Biochemist: Which surface of the target does this 91-residue minibinder cover? The target is a gamma-glutamylcyclotransferase family protein from Gammaproteobacteria.

The target sequence, possibly one domain of the protein, is: MNKVFVFGTLKEGFPNFPTNKGKRFRRDFKTVAAFSLYLVGERYSPWIIPDAQRGKKILGQVFTVNDQVLHDMDRLERITQPDGYRRITTDVVCCESGEYFAAFLYTKLPEQLVDSSIRRKLCNEYTLEHSTLYRGR

The starting binder is: GKKLIASILVETEPEDYDENGNPRQREFAIEAKYDGVAYRVFFSAKDGKLTERISPPEGPDPNAPVPPETMKQLKKVAKKGKKAVKKILAQ

Here is the predicted structure of the unmutated complex.
Amino acid sequence: MNKVFVFGTLKEGFPNFPTNKGKRFRRDFKTVAAFSLYLVGERYSPWIIPDAQRGKKILGQVFTVNDQVLHDMDRLERITQPDGYRRITTDVVCCESGEYFAAFLYTKLPEQLVDSSIRRKLCNEYTLEHSTLYRGR
Amino acid sequence: GKKLIASILVETEPEDYDENGNPRQREFAIEAKYDGVAYRVFFSAKDGKLTERISPPEGPDPNAPVPPETMKQLKKVAKKGKKAVKKILAQ
Repeated sequence: MNKVFVFGTLKEGFPNFPTNKGKRFRRDFKTVAAFSLYLVGERYSPWIIPDAQRGKKILGQVFTVNDQVLHDMDRLERITQPDGYRRITTDVVCCESGEYFAAFLYTKLPEQLVDSSIRRKLCNEYTLEHSTLYRGR
Repeated sequence: GKKLIASILVETEPEDYDENGNPRQREFAIEAKYDGVAYRVFFSAKDGKLTERISPPEGPDPNAPVPPETMKQLKKVAKKGKKAVKKILAQ
């Protein structure tokens, strides 16, 4: 079973959770490494980008998925395409227990921001309030 | 030639507020790209002081040198950004 850290619309309680075929693992997590969060484009899509210098530890959730679900997620995130996401492995820490786990995370790259329509720069969390801006599909 | 591309100025949503509901710090950035490499022009306003910093390429080494020609171009972005930030802060 694979662990996937999600920070945006796939979180439990958020707009795309119904499409998330993983099983929630523990409660809340944060990234160990620093990332920046943006809302991008006409859909206000949440992007997470590695940012060691000015990023924050990002609040999110972890889901366990089998290999087929992970493969399906890779296809949905278009990880082989120039305009898609990249799947990385990163450490996450359980907020309640302090335990560390390795998890997959789908990121954008800094160069993708420059040519994009940045709508918001978030601090360390994609909240329910932010999700009201999201335009699905 | 080499192209300079820059985003609009974007403020990071504040996370820390004083007892009067005012943010203790306001942060702004312009994302830039020159010669295929991404950079950030960052502004921070705290305690009535405005600081600016041009960050090197994204990566593990915050001290990586920025080529002199690139720095010259990014300083043009920084000058325009600082003016915009000052206008926002004066509101």

Structural biologist: It mainly covers two stretches of the target, roughly I49 to K56 and P110 to C123, along with Y38 and H130. The surface mixes nonpolar residues such as P110, V114 and I118 with charged ones such as D51, R54 and K121. All structures and binding outcomes here are computed, not measured.

Biochemist: With the starting binder as the working design, the first trial is E31L, in its first strand. What happens?

Structural biologist: Predicted affinity falls sharply. Binder E31 hydrogen-bonds to target Y38 and lies against L113 and V114, whereas the leucine variant cannot be placed reliably on the target. Leucine has no polar side-chain atoms, so losing the bond to Y38 may be what this design cannot afford. E31 stays.

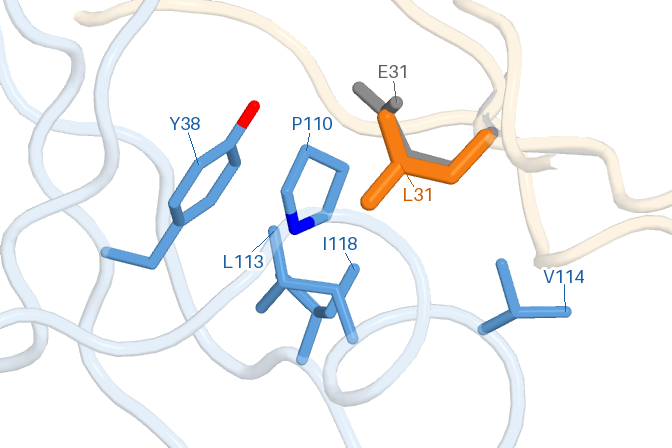
Binder change E31L near target Y38, L113 and V114, with the old side chain gray, the new one orange and target residues blue. These views use one predicted model apiece and draw its polar contacts as dashes; the description keeps to bonds found in a majority of the models.

Biochemist: What about E13Q, in a loop, together with P56T, in the third strand?

Structural biologist: The pair is predicted to be strongly deleterious and is dropped. Binder E13 makes a backbone-to-backbone hydrogen bond with target K121 and also hydrogen-bonds to H130, while binder P56 rests against target Q53. The variant has no dependable binding arrangement, and this trial cannot separate the two changes.

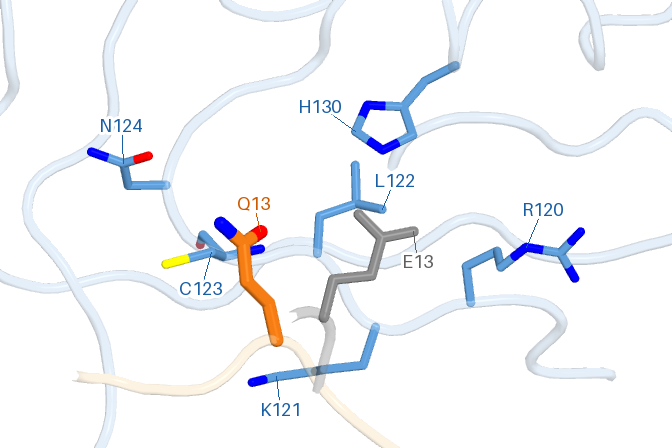
E13Q, overlaid on the earlier design's pose, near target R120, K121 and H130.

Biochemist: And an aromatic residue in that loop, E13F, alone?

Structural biologist: That is predicted to weaken binding greatly, again leaving the binder's placement uncertain. Phenylalanine is bulky and cannot accept hydrogen bonds as a carboxylate does, so it probably makes a poor partner for target H130. The working design is unchanged.

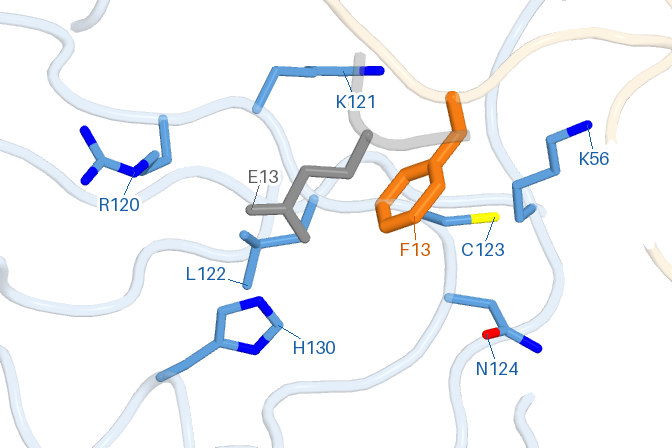
E13F, overlaid on the earlier design's pose, near target K121, L122 and H130.

Biochemist: How does I8N, earlier in the binder's loop, fare?

Structural biologist: The modelled interface improves. Isoleucine only grazes target I118, but asparagine forms a hydrogen bond to that residue's backbone. Even a hydrophobic residue has polar main-chain groups, and pairing with one probably helps hold the loop in place. N8 is carried forward.

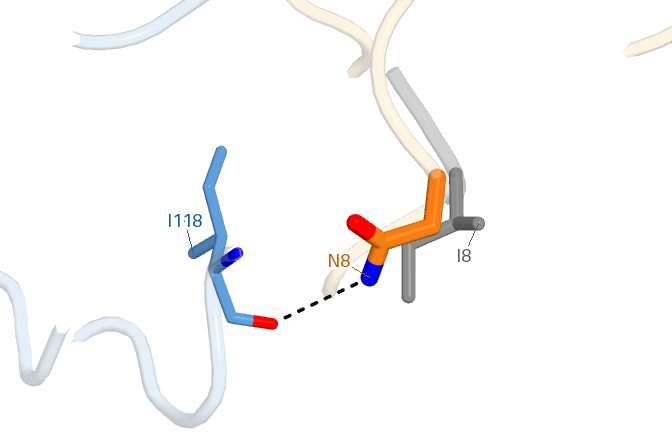
I8N beside target I118.

Biochemist: What does A29E do in the first strand?

Structural biologist: Predicted affinity rises. Alanine has no consistent contact with the target, while the longer glutamate reaches target Y38 and K121, lying against both. It hydrogen-bonds to the tyrosine and forms a salt bridge with the lysine. A hydroxyl beside a positive charge suits a carboxylate, which likely explains the gain. E29 joins the working design.

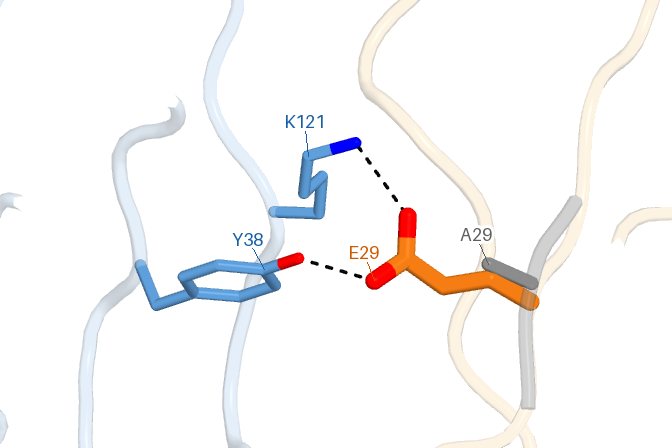
A29E with target Y38 and K121.

Biochemist: On that background, what comes of E13T?

Structural biologist: The modelled interface deteriorates badly, and no reliable bound arrangement emerges. In the working design, binder E13 now has a salt bridge to target R120 and touches L122, besides its bonds to K121 and H130. Threonine is polar but short and uncharged. The replacements tried here all remove the carboxylate, which suggests that this group matters, so E13 is retained.

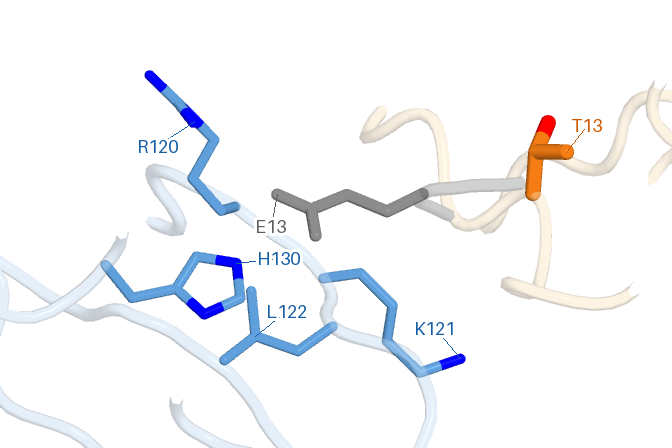
E13T, overlaid on the earlier design's pose, near target R120, K121, L122 and H130.

Biochemist: Moving to the second strand, what is the effect of A38V?

Structural biologist: It is predicted to be beneficial, and V38 is kept. Both alanine and valine sit against target P110 and E111, though valine may fill the space more snugly. Elsewhere, the backbone of binder G59 gains a hydrogen bond to target Q53, while binder P56 loses contact with that glutamine and binder K33 loses its salt bridge to target D115. These mixed shifts do not settle the cause.

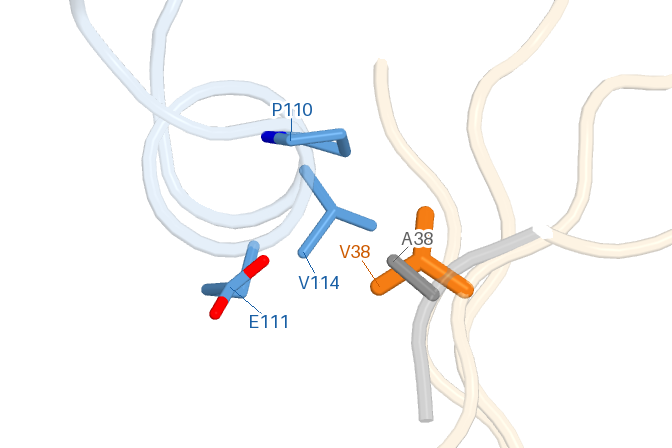
A38V near target P110, E111 and V114.

Biochemist: And one carbon more, V38I?

Structural biologist: Predicted affinity is about the same. Isoleucine keeps the contacts with target P110 and E111 and extends to V114, but the bond from binder G59 to target Q53 disappears. Gain and loss may cancel, and the working design keeps valine.

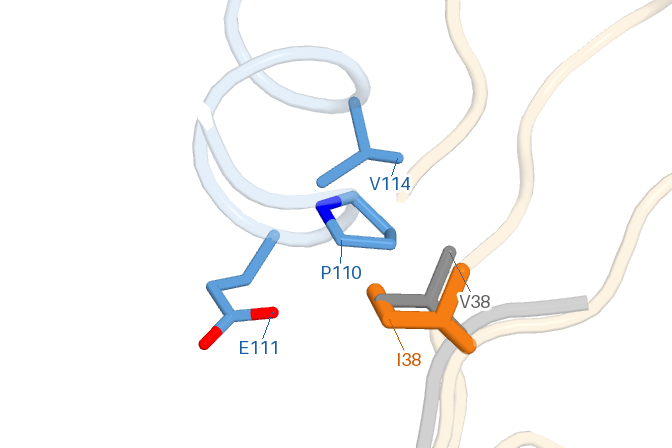
V38I near target P110, E111 and V114.

Biochemist: What happens with the loop change E15F?

Structural biologist: It is predicted to be neutral. Glutamate forms a salt bridge with target K56 and touches C123, whereas phenylalanine simply lies against both. Binder G59 and P62 also lose their contacts with target Q53. A ring against the lysine's hydrocarbon chain may make up for the missing charge pair, but with no advantage, E15 remains.

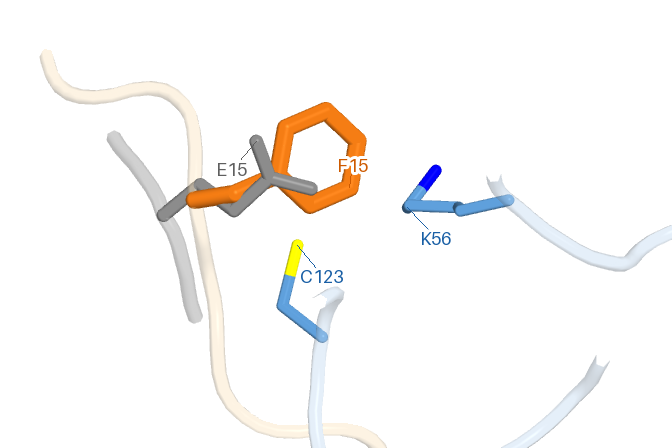
E15F beside target K56 and C123.

Biochemist: How about S7I, in the loop near the binder's N terminus?

Structural biologist: Predicted affinity falls steeply, so S7 stays. Serine only brushes target V114 and I118, while isoleucine presses against both and L113. Binder T12 and V38 gain contacts too. However, binder N8 loses its hydrogen bond to target I118, and both N8 and V10 stop resting on that residue. A side chain branched so near the backbone may push the loop out of position, at a cost the added contacts cannot repay.

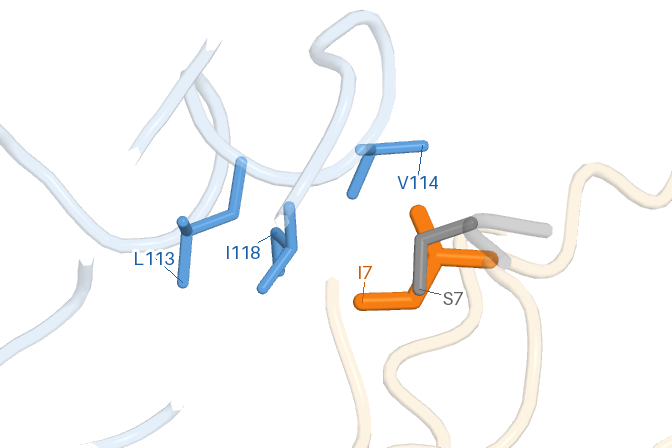
S7I among target L113, V114 and I118.

Biochemist: The next trial combines R53S, in the third strand, with P57F, in the loop after it. What is the result?

Structural biologist: Together they are predicted to strengthen binding, and both enter the working design. Binder R53 puts a positive charge near target R54, and serine removes that charge while making little contact. Binder P57 hardly reaches target Q53, whereas phenylalanine settles against target I49, D51 and P110. Binder I5 and V38 also take over contact with target V114 from binder E31 and K33, and binder T12 gains a hydrogen bond to target K121. Less repulsion and better packing are both plausible causes, but neither change is tested alone.

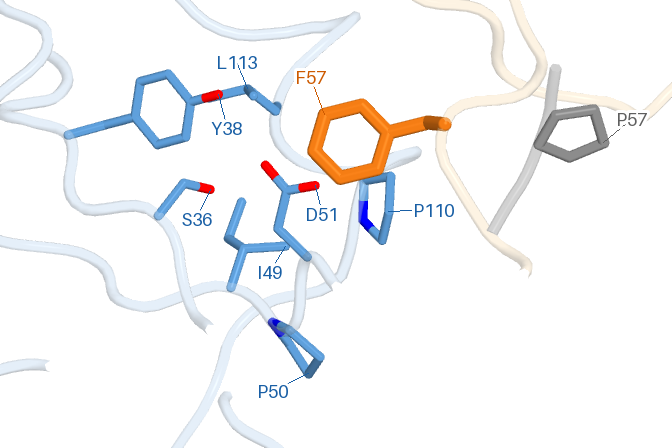
P57F with nearby target residues, including I49, D51 and P110.

Biochemist: Back at binder position 7, what does S7M do?

Structural biologist: The modelled interface is about as good as before. Methionine lies against target L113 and I118, which serine only skims, and binder N8 keeps its contacts. Binder K33 regains target V114, while binder R40 loses its hydrogen bond to target Y38. A flexible, unbranched chain can apparently fit without disturbing the loop, but it is not adopted.

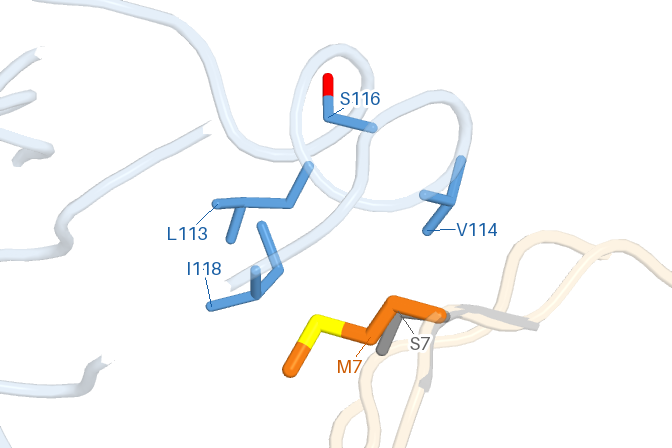
S7M near target L113, V114 and I118.

Biochemist: And S7Y?

Structural biologist: That is predicted to be deleterious, though less so than isoleucine was in its trial. Tyrosine goes beyond serine's light touch, hydrogen-bonding to the backbone of target V114 and leaning on V114 and D115. Meanwhile binder N8 loses its packing against target I118, and binder R40 and G59 lose their bonds to target Y38 and Q53, respectively. Both unfavorable changes at position 7 disturb N8, so shape may matter more than size. Serine is kept.

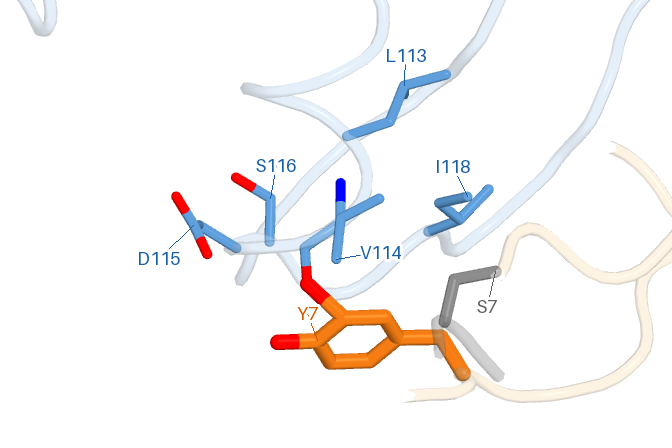
S7Y near target V114, D115 and I118.

Biochemist: What does E31L do when made in the current working design?

Structural biologist: This time it is predicted to be neutral. Binder E31 now only rests against target L113, with no bond to Y38 to lose. Leucine touches L113 and V114, and contact with V114 also shifts from binder I5 and V38 to K33. Binder E29 now bonds to target Y38, which may explain why a change so costly at the start is tolerated, although other positions differ too. The working design retains E31.

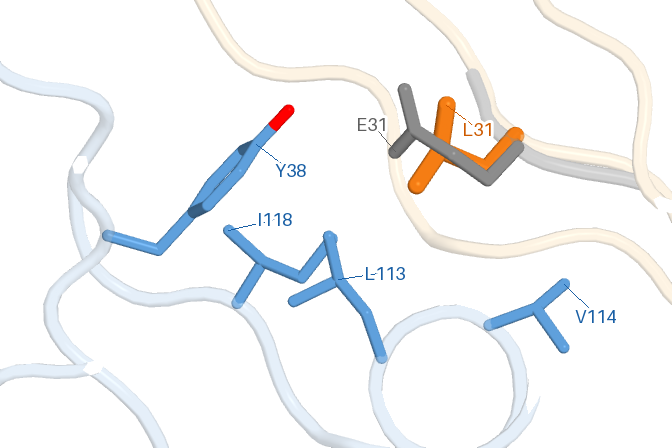
E31L in the later design, near target Y38, L113 and V114.

Biochemist: How does S53T, in the third strand, compare?

Structural biologist: Predicted affinity hardly moves. Serine and threonine are both small and uncharged, and both make only glancing contact with target R54. The backbone of binder D61 gains a hydrogen bond to target Q53, while binder R40 loses its bond to target Y38. S53 stays.

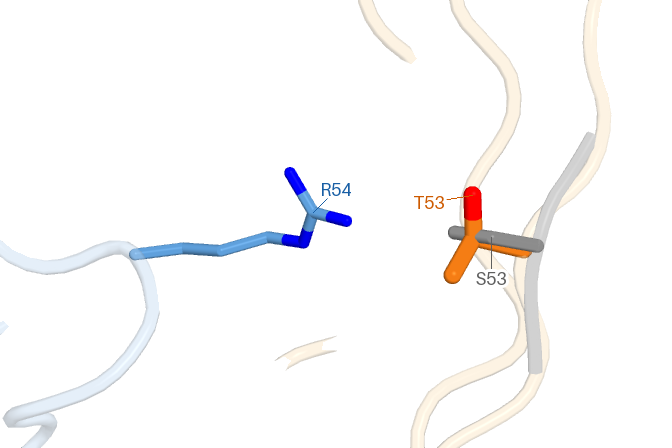
S53T beside target R54.

Biochemist: What about G59A, in the loop beyond that strand?

Structural biologist: It is predicted to leave binding essentially unchanged. Glycine's backbone hydrogen-bonds to target Q53, whereas alanine has no persistent contact with the target. That bond therefore seems to contribute little, though the working design keeps G59.

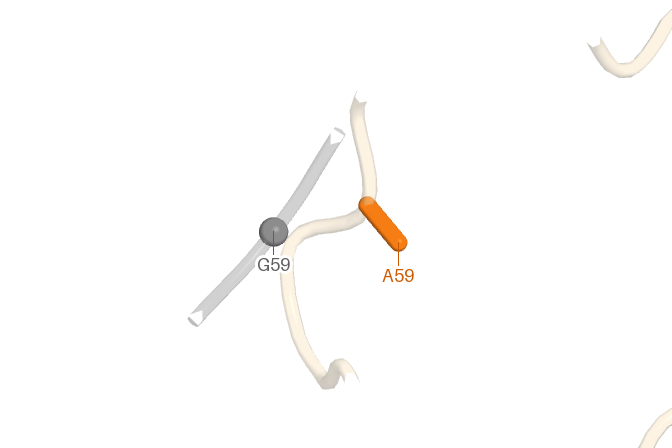
G59A, with no target residue close enough to be drawn.

Biochemist: And E29F in the first strand, paired with the loop change E58K?

Structural biologist: The modelled interface deteriorates, and neither change is kept. Phenylalanine still lies against target Y38 and K121 but gives up glutamate's hydrogen bond and salt bridge. Lysine at binder position 58 stays on target P110 and turns a like-charge approach to E111 into a salt bridge. Binder I5, N8 and V10 lose some packing, while E31 and K33 pick up target V114. Losing the polar bonds of E29 may outweigh the new charge pair, but the two effects are not separated.

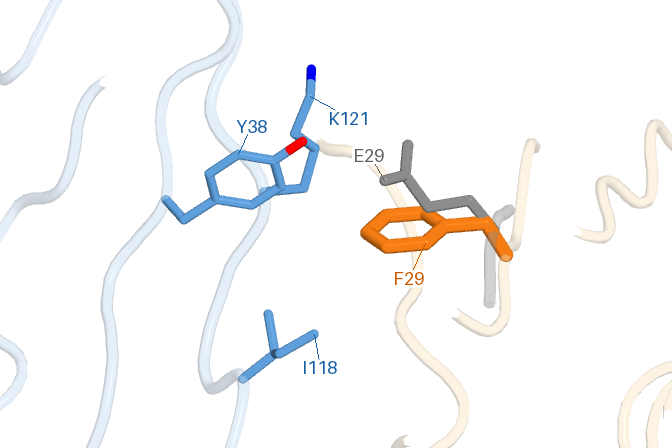
E29F near target Y38, I118 and K121.

Biochemist: Which design ranks best overall?

Structural biologist: The working design carrying I8N, A29E, A38V, R53S and P57F. Its predicted binding is far better than that of the start, and its interface is modelled with confidence.

Its sequence is: GKKLIASNLVETEPEDYDENGNPRQREFEIEAKYDGVVYRVFFSAKDGKLTESISPFEGPDPNAPVPPETMKQLKKVAKKGKKAVKKILAQ

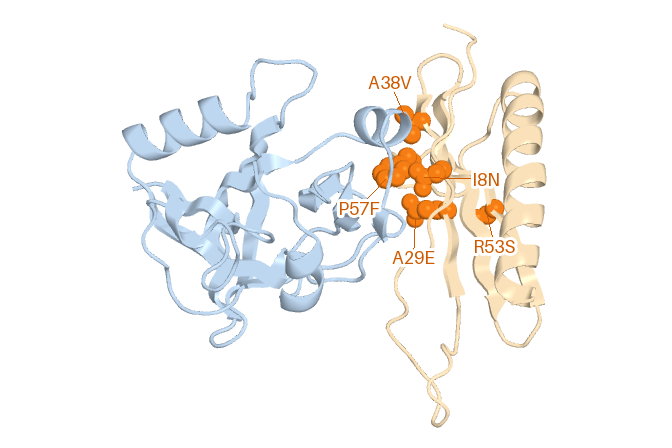
The whole final complex, with the target pale blue, the binder pale orange and side chains that differ from the start as orange spheres.

Biochemist: So what does this target want from a binder?

Structural biologist: The predictions favor well-placed polar groups: asparagine at binder position 8 for the backbone of target I118, glutamate at 13 beside target K121 and H130, and glutamate at 29 for target Y38 and K121. Around target P110 they favor nonpolar packing, with valine or isoleucine at binder position 38. Phenylalanine at 57 and a small uncharged residue at 53, facing target R54, are supported as a pair. Binder positions 15 and 59 tolerate the changes tried.

They argue against replacing binder E13, against removing binder E31 while it bonds to target Y38, and against isoleucine or tyrosine at binder position 7. On this surface, extra contact is not expected to help if it loosens the binder's loop from target I118.